# Designing a nanobody against an OB-fold protein

The target is the nucleic acid binding OB-fold protein (tRNA/helicase-type) from Desulfatibacillum.

Target sequence: MEPEVWEKGCMESDRIRWCEDGRYVKACGRVIIIHTPPTKSGKRVMFITLEDARGLFDVTVFENVSKRCAKIVLSQTVLVVEGVVNRFGLRGVSILARNIRASRRAND

Starting nanobody, numbered sequentially rather than by an antibody scheme: DVQLQASGGGSVQAGGSLRLSCVASQNIPFDYESGWYRQVPGSQRERVALIRLGRITYAGSVEGRFTISRDNAKNSIYLQMNNLKPEDSAVYYCRAVDEEIYWGQGTQVTVSS

Predicted complex (target, then binder):
Amino acid sequence: MEPEVWEKGCMESDRIRWCEDGRYVKACGRVIIIHTPPTKSGKRVMFITLEDARGLFDVTVFENVSKRCAKIVLSQTVLVVEGVVNRFGLRGVSILARNIRASRRAND
Amino acid sequence: DVQLQASGGGSVQAGGSLRLSCVASQNIPFDYESGWYRQVPGSQRERVALIRLGRITYAGSVEGRFTISRDNAKNSIYLQMNNLKPEDSAVYYCRAVDEEIYWGQGTQVTVSS
Repeated sequence: MEPEVWEKGCMESDRIRWCEDGRYVKACGRVIIIHTPPTKSGKRVMFITLEDARGLFDVTVFENVSKRCAKIVLSQTVLVVEGVVNRFGLRGVSILARNIRASRRAND
Repeated sequence: DVQLQASGGGSVQAGGSLRLSCVASQNIPFDYESGWYRQVPGSQRERVALIRLGRITYAGSVEGRFTISRDNAKNSIYLQMNNLKPEDSAVYYCRAVDEEIYWGQGTQVTVSS
């Protein structure tokens, strides 16, 4: 019932967890955590944890995208993310964001 | 246009060693994520070794035998492979993630009994 409330065409977090590396996906979730740890290269990387009806999923936002979307990320409760699945470690999965926008349905 | 070039493969006897190299054509920071993968024909590519956010992890089948390292001055990562076994035979690929996912071309490793 709840999985498609915010945005049509989004893949749910429990499916994202099993996507192959490099797959382009669209996902929607409520912002839970945002952090920007320092990096050795000096490049800024923003990490966002989002929640949908199925659980949590992680998004990695490199500087070229974060420059465009930082205000949206910091001001909106529900985000729509499009990007490429990155698999790492044994079970690590993150979406490398290409675009982030506000969910039109949930941020009224 | 960033390219990754993997090299250093070859044929060795079981128990032998090889060192693979992966060089980037442009200065990309290997800081976020870089690693080595391998593939046997007919199987999915499997993760061998990974550096991500300064932490190193290995597949269980190679832990204690393989060592990944990085040399930022040479825009390179390496895989030192010791005590090689026939089941380590595969095409080895390097991978790096910055803003994009980059794959090297493969380098063949063949370990004979």

All structures here are computed models of the target with its binder, and every binding outcome is a prediction drawn from them, not a measurement.

## The binder's loops and the target's strands

Round 1. What happens when E33V in CDR1 and R95L in CDR3 replace two charged side chains with hydrophobic ones?

Result: Predicted affinity falls sharply, and the starting design remains the reference, the best so far. There, binder Glu33 and Arg95 both hydrogen-bond to target Asn86, and Arg95 forms a salt bridge with target Asp21. Valine and leucine side chains can do neither, which may explain the drop, but the variant cannot be placed reliably on the target.

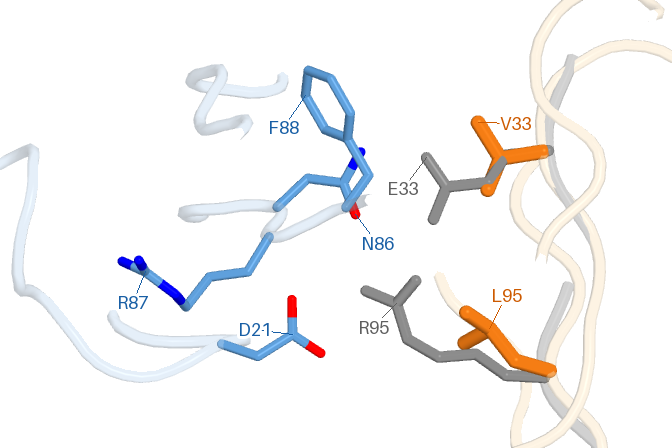
E33V and R95L are laid onto the reference pose near target Asp21, Asn86, Arg87 and Phe88, with old side chains gray, new ones orange and target residues blue. Here and below, any dashes link polar atoms that lie close in one sampled model; the discussion ignores those that don't recur across predictions.

Round 2. How does R52N, a shorter, neutral side chain in CDR2, fare?

Result: It underperforms in silico and is set aside. Binder Arg52 rests against target Phe88, whereas asparagine only grazes the ring. The position probably needs enough reach and surface to cover this aromatic residue.

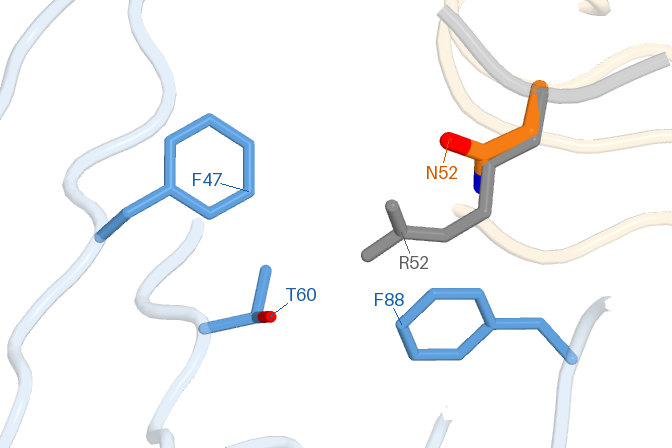
R52N is shown with target Phe47, Thr60 and Phe88.

Round 3. What does Y32H, a smaller ring in CDR1, do?

Result: Predicted affinity rises, and the variant becomes the reference. Like the tyrosine, binder His32 lies against target Phe47 and Phe62, but it gives up the packing and hydrogen bond with target Thr60. Elsewhere, binder Val97 now meets target Asn86, and binder Glu99 gains a backbone hydrogen bond with target Arg98. The smaller ring may let CDR3 settle closer.

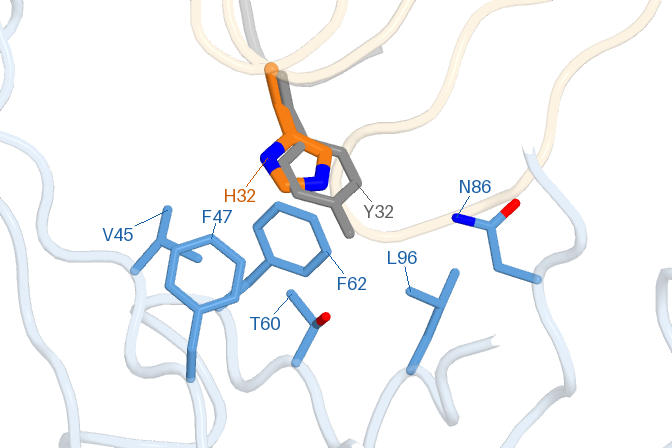
Y32H is shown among target Phe47, Thr60, Phe62 and Asn86.

Round 4. What if E33F and E100Y turn two glutamates into aromatic residues?

Result: Predicted affinity is lower, so neither edit is kept. Binder Phe33 contacts target Phe47 and Phe88 in place of the hydrogen bond to Asn86, and binder Tyr100 hardly reaches target Arg98, the former salt bridge partner. Binder His32 shifts from target Phe47 toward Thr39 and Ser41, while binder Arg70 nears the similarly charged target Lys40. The new packing apparently cannot offset these changes.

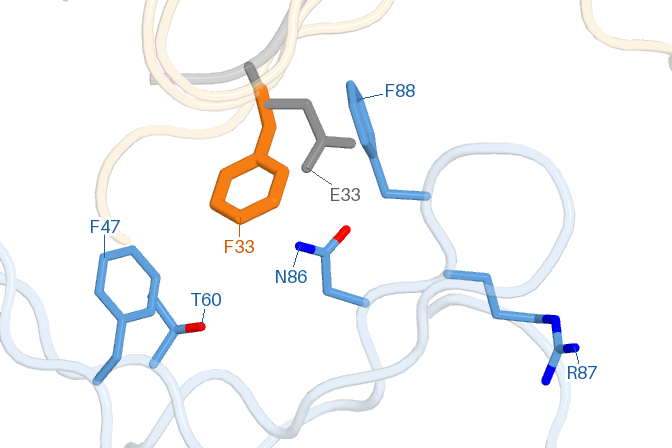
E33F is shown with target Phe47, Asn86 and Phe88.

Round 5. What comes of enlarging one hydrophobic residue and shrinking another, with L53F and V97A?

Result: The pair is predicted to be damaging, and the reference stands. Binder Phe53 extends the leucine's contact with target Phe47 to Val45 and Phe62, but binder Ala97 loses the valine's close fit against target Asn86 and Leu96. Binder Glu99 gains a hydrogen bond to the backbone of target Asn64, while binder His32 leaves target Phe47. Either edit could be responsible.

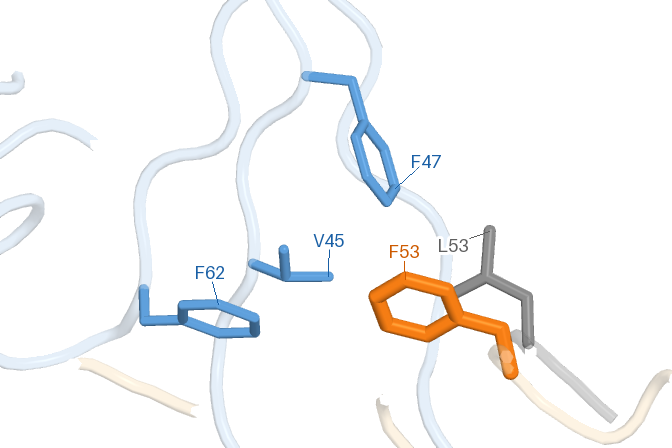
L53F is shown beside target Val45, Phe47 and Phe62.

## CDR3 and the surface around target Phe62 and Asn86

Round 6. How does the design respond to V97L alone?

Result: Predicted affinity falls steeply, and valine stays. Binder Leu97 keeps contact with target Leu96 but exchanges Asn86 for Phe62, and binder His32 again loses target Phe47. The longer side chain may crowd a space shared by CDR1 and CDR3, so even a conservative hydrophobic swap can be costly.

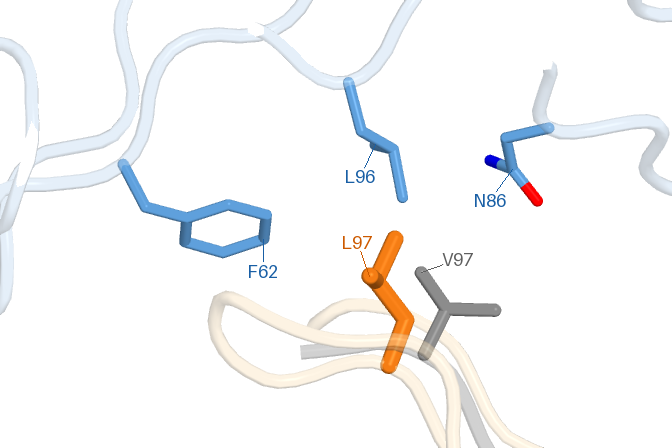
V97L is shown with target Phe62, Asn86 and Leu96.

Round 7. What follows when R95L is paired with E99F?

Result: The variant underperforms badly in silico and is dropped. In the reference, binder Arg95 engages target Asp21, Asn86 and the backbone of Arg87, while binder Glu99 lies along target Phe62 and Asn64 and has a backbone hydrogen bond with Arg98. The model gives no trustworthy arrangement for the variant, so what the new side chains touch is unknown.

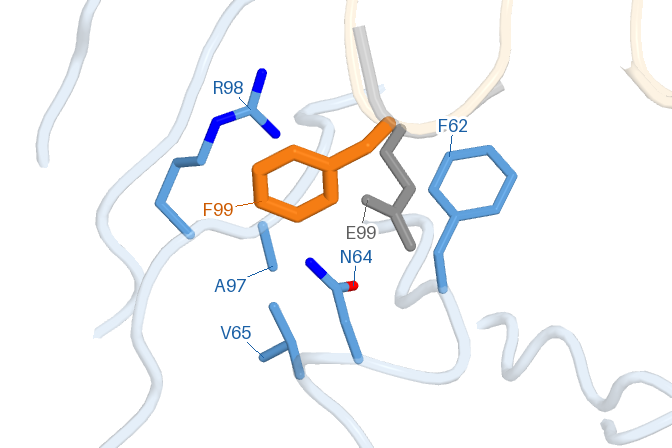
E99F is overlaid on the reference pose near target Phe62, Asn64 and Arg98.

Round 8. What is the effect of D98F, which swaps an acid for an aromatic ring?

Result: The edit is predicted to be advantageous and joins Y32H in the reference. Binder Asp98 only brushes target Phe62, whereas Phe98 sits against both Phe62 and target Lys43. Binder Pro29 also gains contact with target Ser41. A phenyl ring plausibly suits this spot because it can cover both another ring and the hydrocarbon stem of a lysine.

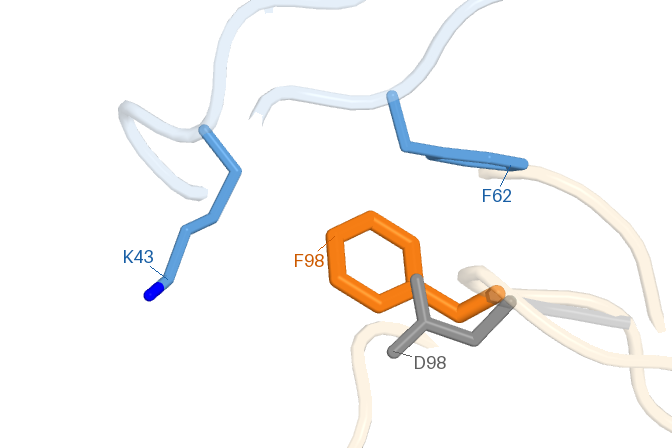
D98F is shown with target Lys43 and Phe62.

Round 9. What does R95Q do, keeping a polar side chain but removing its charge?

Result: Predicted affinity is far lower, and arginine is retained. Binder Gln95 scarcely touches target Asp21, and the salt bridge disappears along with the hydrogen bonds to target Asn86 and the Arg87 backbone. This edit isolates position 95 and suggests that polarity is not enough without arginine's length, charge and multiple hydrogen bond donors.

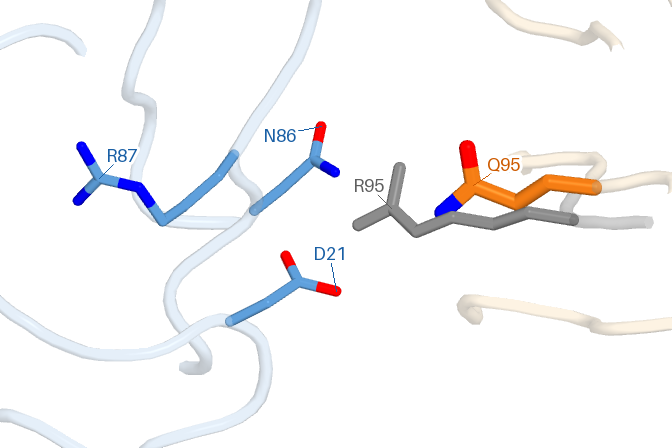
R95Q is shown with target Asp21, Asn86 and Arg87.

Round 10. How do H32D and I101N, two small polar replacements, perform together?

Result: They are predicted to be severely damaging, and the reference is unchanged. They remove the ring of binder His32 from target Phe47 and Phe62, and the hydrophobic bulk of binder Ile101 from target Asn86 and Leu96. Small polar groups probably match these largely nonpolar surfaces poorly, although no dependable pose is available to show it.

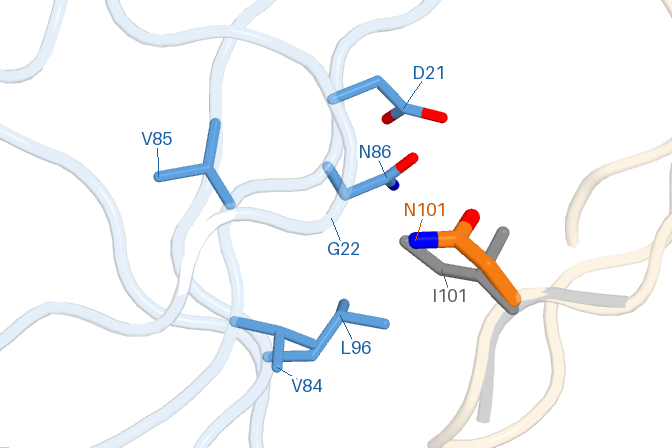
I101N is laid onto the reference pose near target Val84, Asn86 and Leu96.

## The target's stretch from Asn86 to Gly89

Round 11. What happens with E33Q in CDR1 and R52Y in CDR2?

Result: The variant outperforms the reference in silico and replaces it. Binder Gln33 keeps the hydrogen bond to target Asn86 and adds one to the backbone of Arg87, consistent with an amide's ability to donate as well as accept. Binder Tyr52 takes over the contact with target Phe88, now joined by binder Leu50, though binder Val97 and Ile101 lose target Leu96. Neither edit is tested alone, so the gain belongs to the pair.

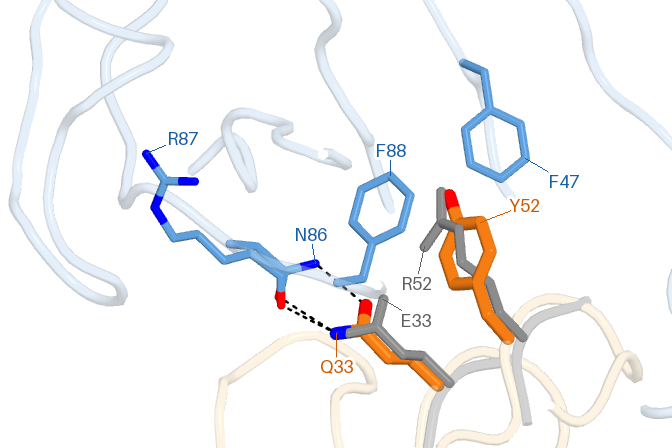
E33Q and R52Y are shown with target Phe47, Asn86, Arg87 and Phe88.

Round 12. Where does combining L50Y with R95N lead?

Result: Predicted affinity falls by a wide margin, and both edits are discarded. Binder Tyr50 meets target Gly89 instead of Phe88, and binder Asn95 makes no lasting contact with the target. Binder Arg47 gains a hydrogen bond to the Gly89 backbone and binder Val97 regains target Leu96, evidently without compensating. Round 9 makes the missing arginine a likely cause, but L50Y may contribute.

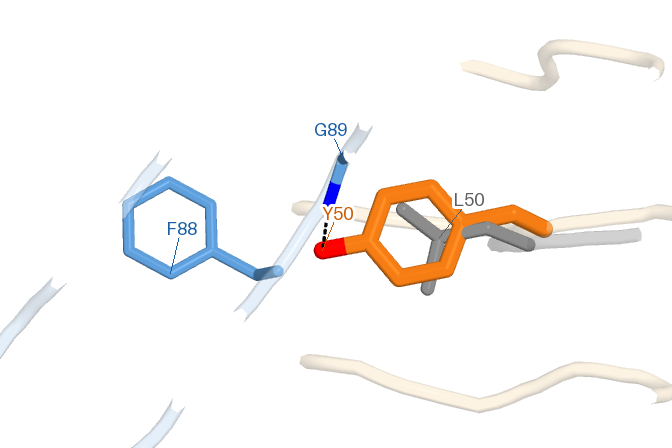
L50Y is shown beside target Phe88 and Gly89.

Round 13. What about R95Y, a large side chain with a hydroxyl group?

Result: Predicted affinity is much lower, so the reference holds. The model finds no convincing placement for this variant. Tyrosine has size but no positive charge for target Asp21, and presumably cannot reproduce the arginine's hydrogen bonds to target Asn86 and Arg87.

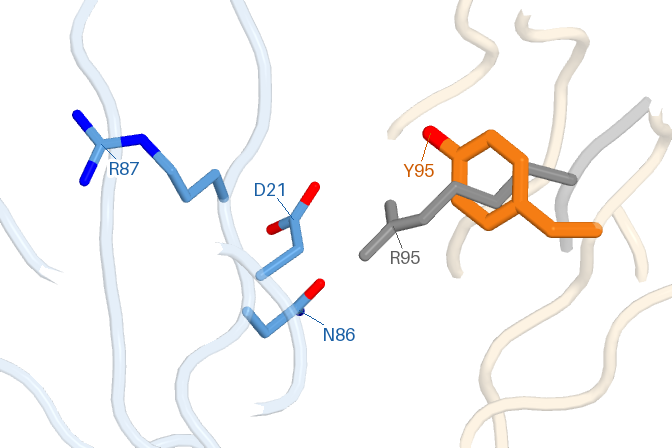
R95Y is overlaid on the reference pose near target Asp21, Asn86 and Arg87.

## CDR3 positions 98 to 101

Round 14. What changes when F98L trades a ring for a branched hydrophobic chain?

Result: The edit is predicted to be strongly damaging, and phenylalanine stays. Binder Leu98 still contacts target Phe62 but no longer Lys43, while binder Val97 recovers target Leu96. Taken with round 8, this suggests that the ring's breadth matters beyond simple hydrophobicity.

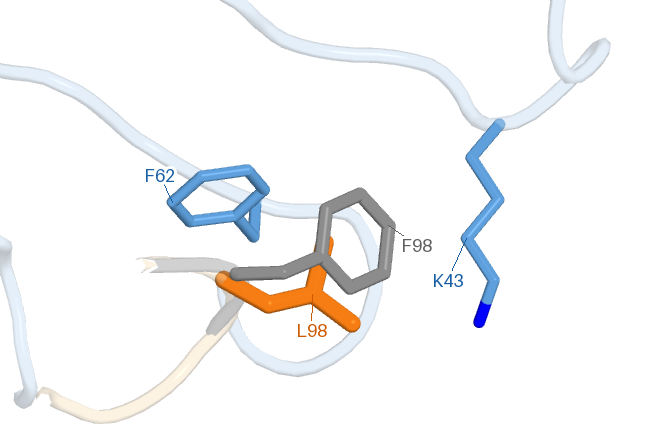
F98L is shown with target Lys43 and Phe62.

Round 15. What do P29D in CDR1 and the charge reversal E100R do together?

Result: Predicted affinity is about the same, and the reference is kept. Binder Arg100 lies against target Arg98, putting like charges where a salt bridge stands in the reference. Binder Asp29 nearly loses target Ser41, and binder Phe98 leaves target Lys43. Gains may balance this: binder Asp31 forms a salt bridge with target Lys40, binder Val97 meets target Leu96, and binder Glu99 makes a backbone hydrogen bond with target Arg98.

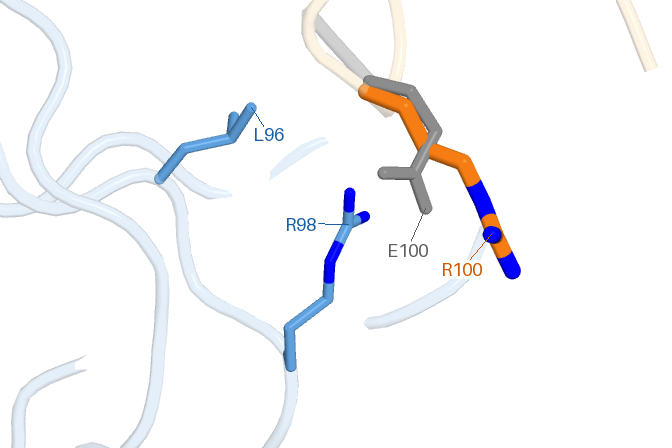
E100R is shown with target Leu96 and Arg98.

Round 16. How does a shorter acid, E100D, compare?

Result: It is predicted to be tolerated, with no clear gain, and is not adopted. Binder Asp100 preserves the salt bridge with target Arg98, so the difference in length seems unimportant.

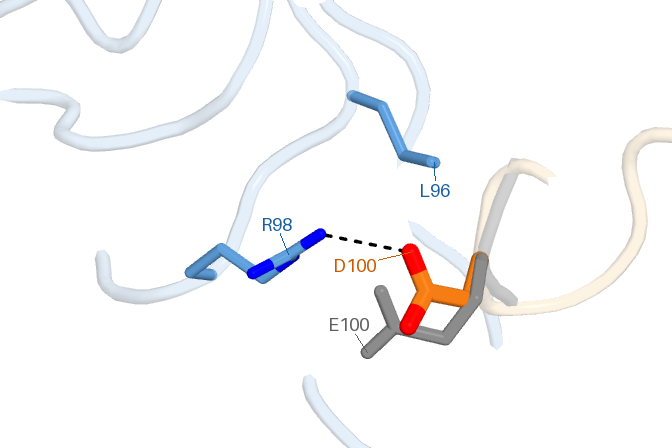
E100D is shown with target Leu96 and Arg98.

Round 17. What does the longer, more flexible side chain of I101M bring?

Result: Predicted affinity hardly moves, and isoleucine stays. Binder Met101 retains target Val84 and Asn86 and adds Gly22 and Leu96. Binder Phe98 gains target Val45, and binder Glu99 a backbone hydrogen bond with target Arg98. However, binder Gln33 loses its bond to target Arg87, and binder Val97 leaves target Asn86, so the changes may cancel.

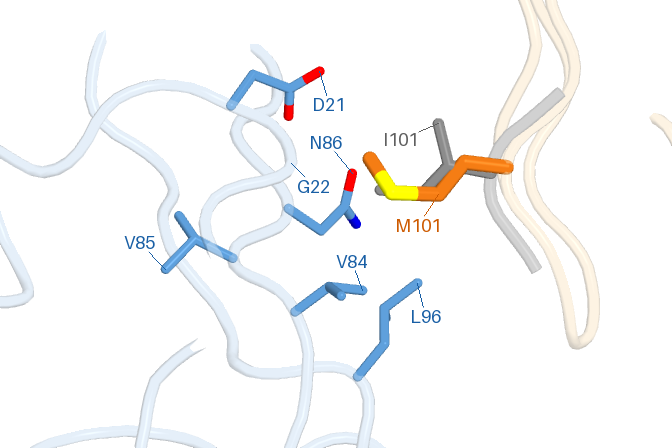
I101M is shown among target Gly22, Val84, Asn86 and Leu96.

Round 18. What happens when E100Q neutralizes the acid?

Result: Predicted affinity is essentially unchanged, and the reference remains. Binder Gln100 loses the salt bridge with target Arg98 and only skims Leu96, while binder Leu50 slips off target Phe88. No new contact accounts for the steady outcome, which suggests that this salt bridge contributes little.

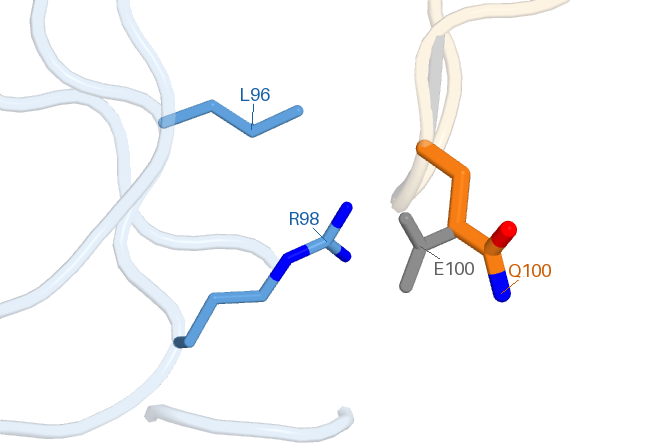
E100Q is shown with target Leu96 and Arg98.

## The whole interface

The best design carries Y32H, E33Q, R52Y and D98F. Its predicted affinity is far higher than that of the starting nanobody, and its interface is modelled with confidence.

Final sequence: DVQLQASGGGSVQAGGSLRLSCVASQNIPFDHQSGWYRQVPGSQRERVALIYLGRITYAGSVEGRFTISRDNAKNSIYLQMNNLKPEDSAVYYCRAVFEEIYWGQGTQVTVSS

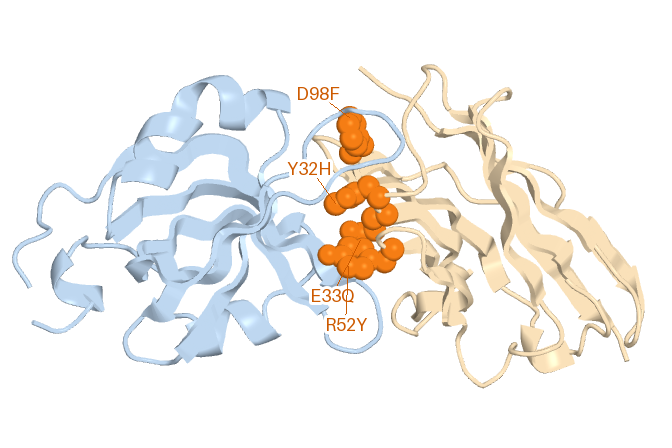
The whole final complex shows the target in pale blue, the binder in pale orange and the side chains that differ from the start as orange spheres.

What does this target want from a binder?

The predictions favor a polar anchor flanked by aromatic packing. The anchor is binder Arg95, which links target Asp21, Asn86 and the Arg87 backbone. Every variant lacking it has far lower predicted affinity.

Around it, the models prefer a compact histidine at binder position 32 against target Phe47 and Phe62, and phenylalanine at 98, over aspartate or leucine, against target Lys43 and Phe62. Binder Gln33 and Tyr52 are favored as a pair, one hydrogen-bonding to target Asn86 and Arg87 and the other covering target Phe88. Valine is the best residue tried at binder position 97. Position 100 accepts acidic or neutral polar residues, and even arginine alongside P29D, while 101 accepts isoleucine or methionine.

The predictions argue against replacing binder Arg95, shortening 52 to asparagine, putting leucine at 97 or 98, or making both 32 and 101 small and polar. Edits that pull binder His32 off target Phe47 also deserve caution, since that loss repeatedly accompanies lower predicted affinity.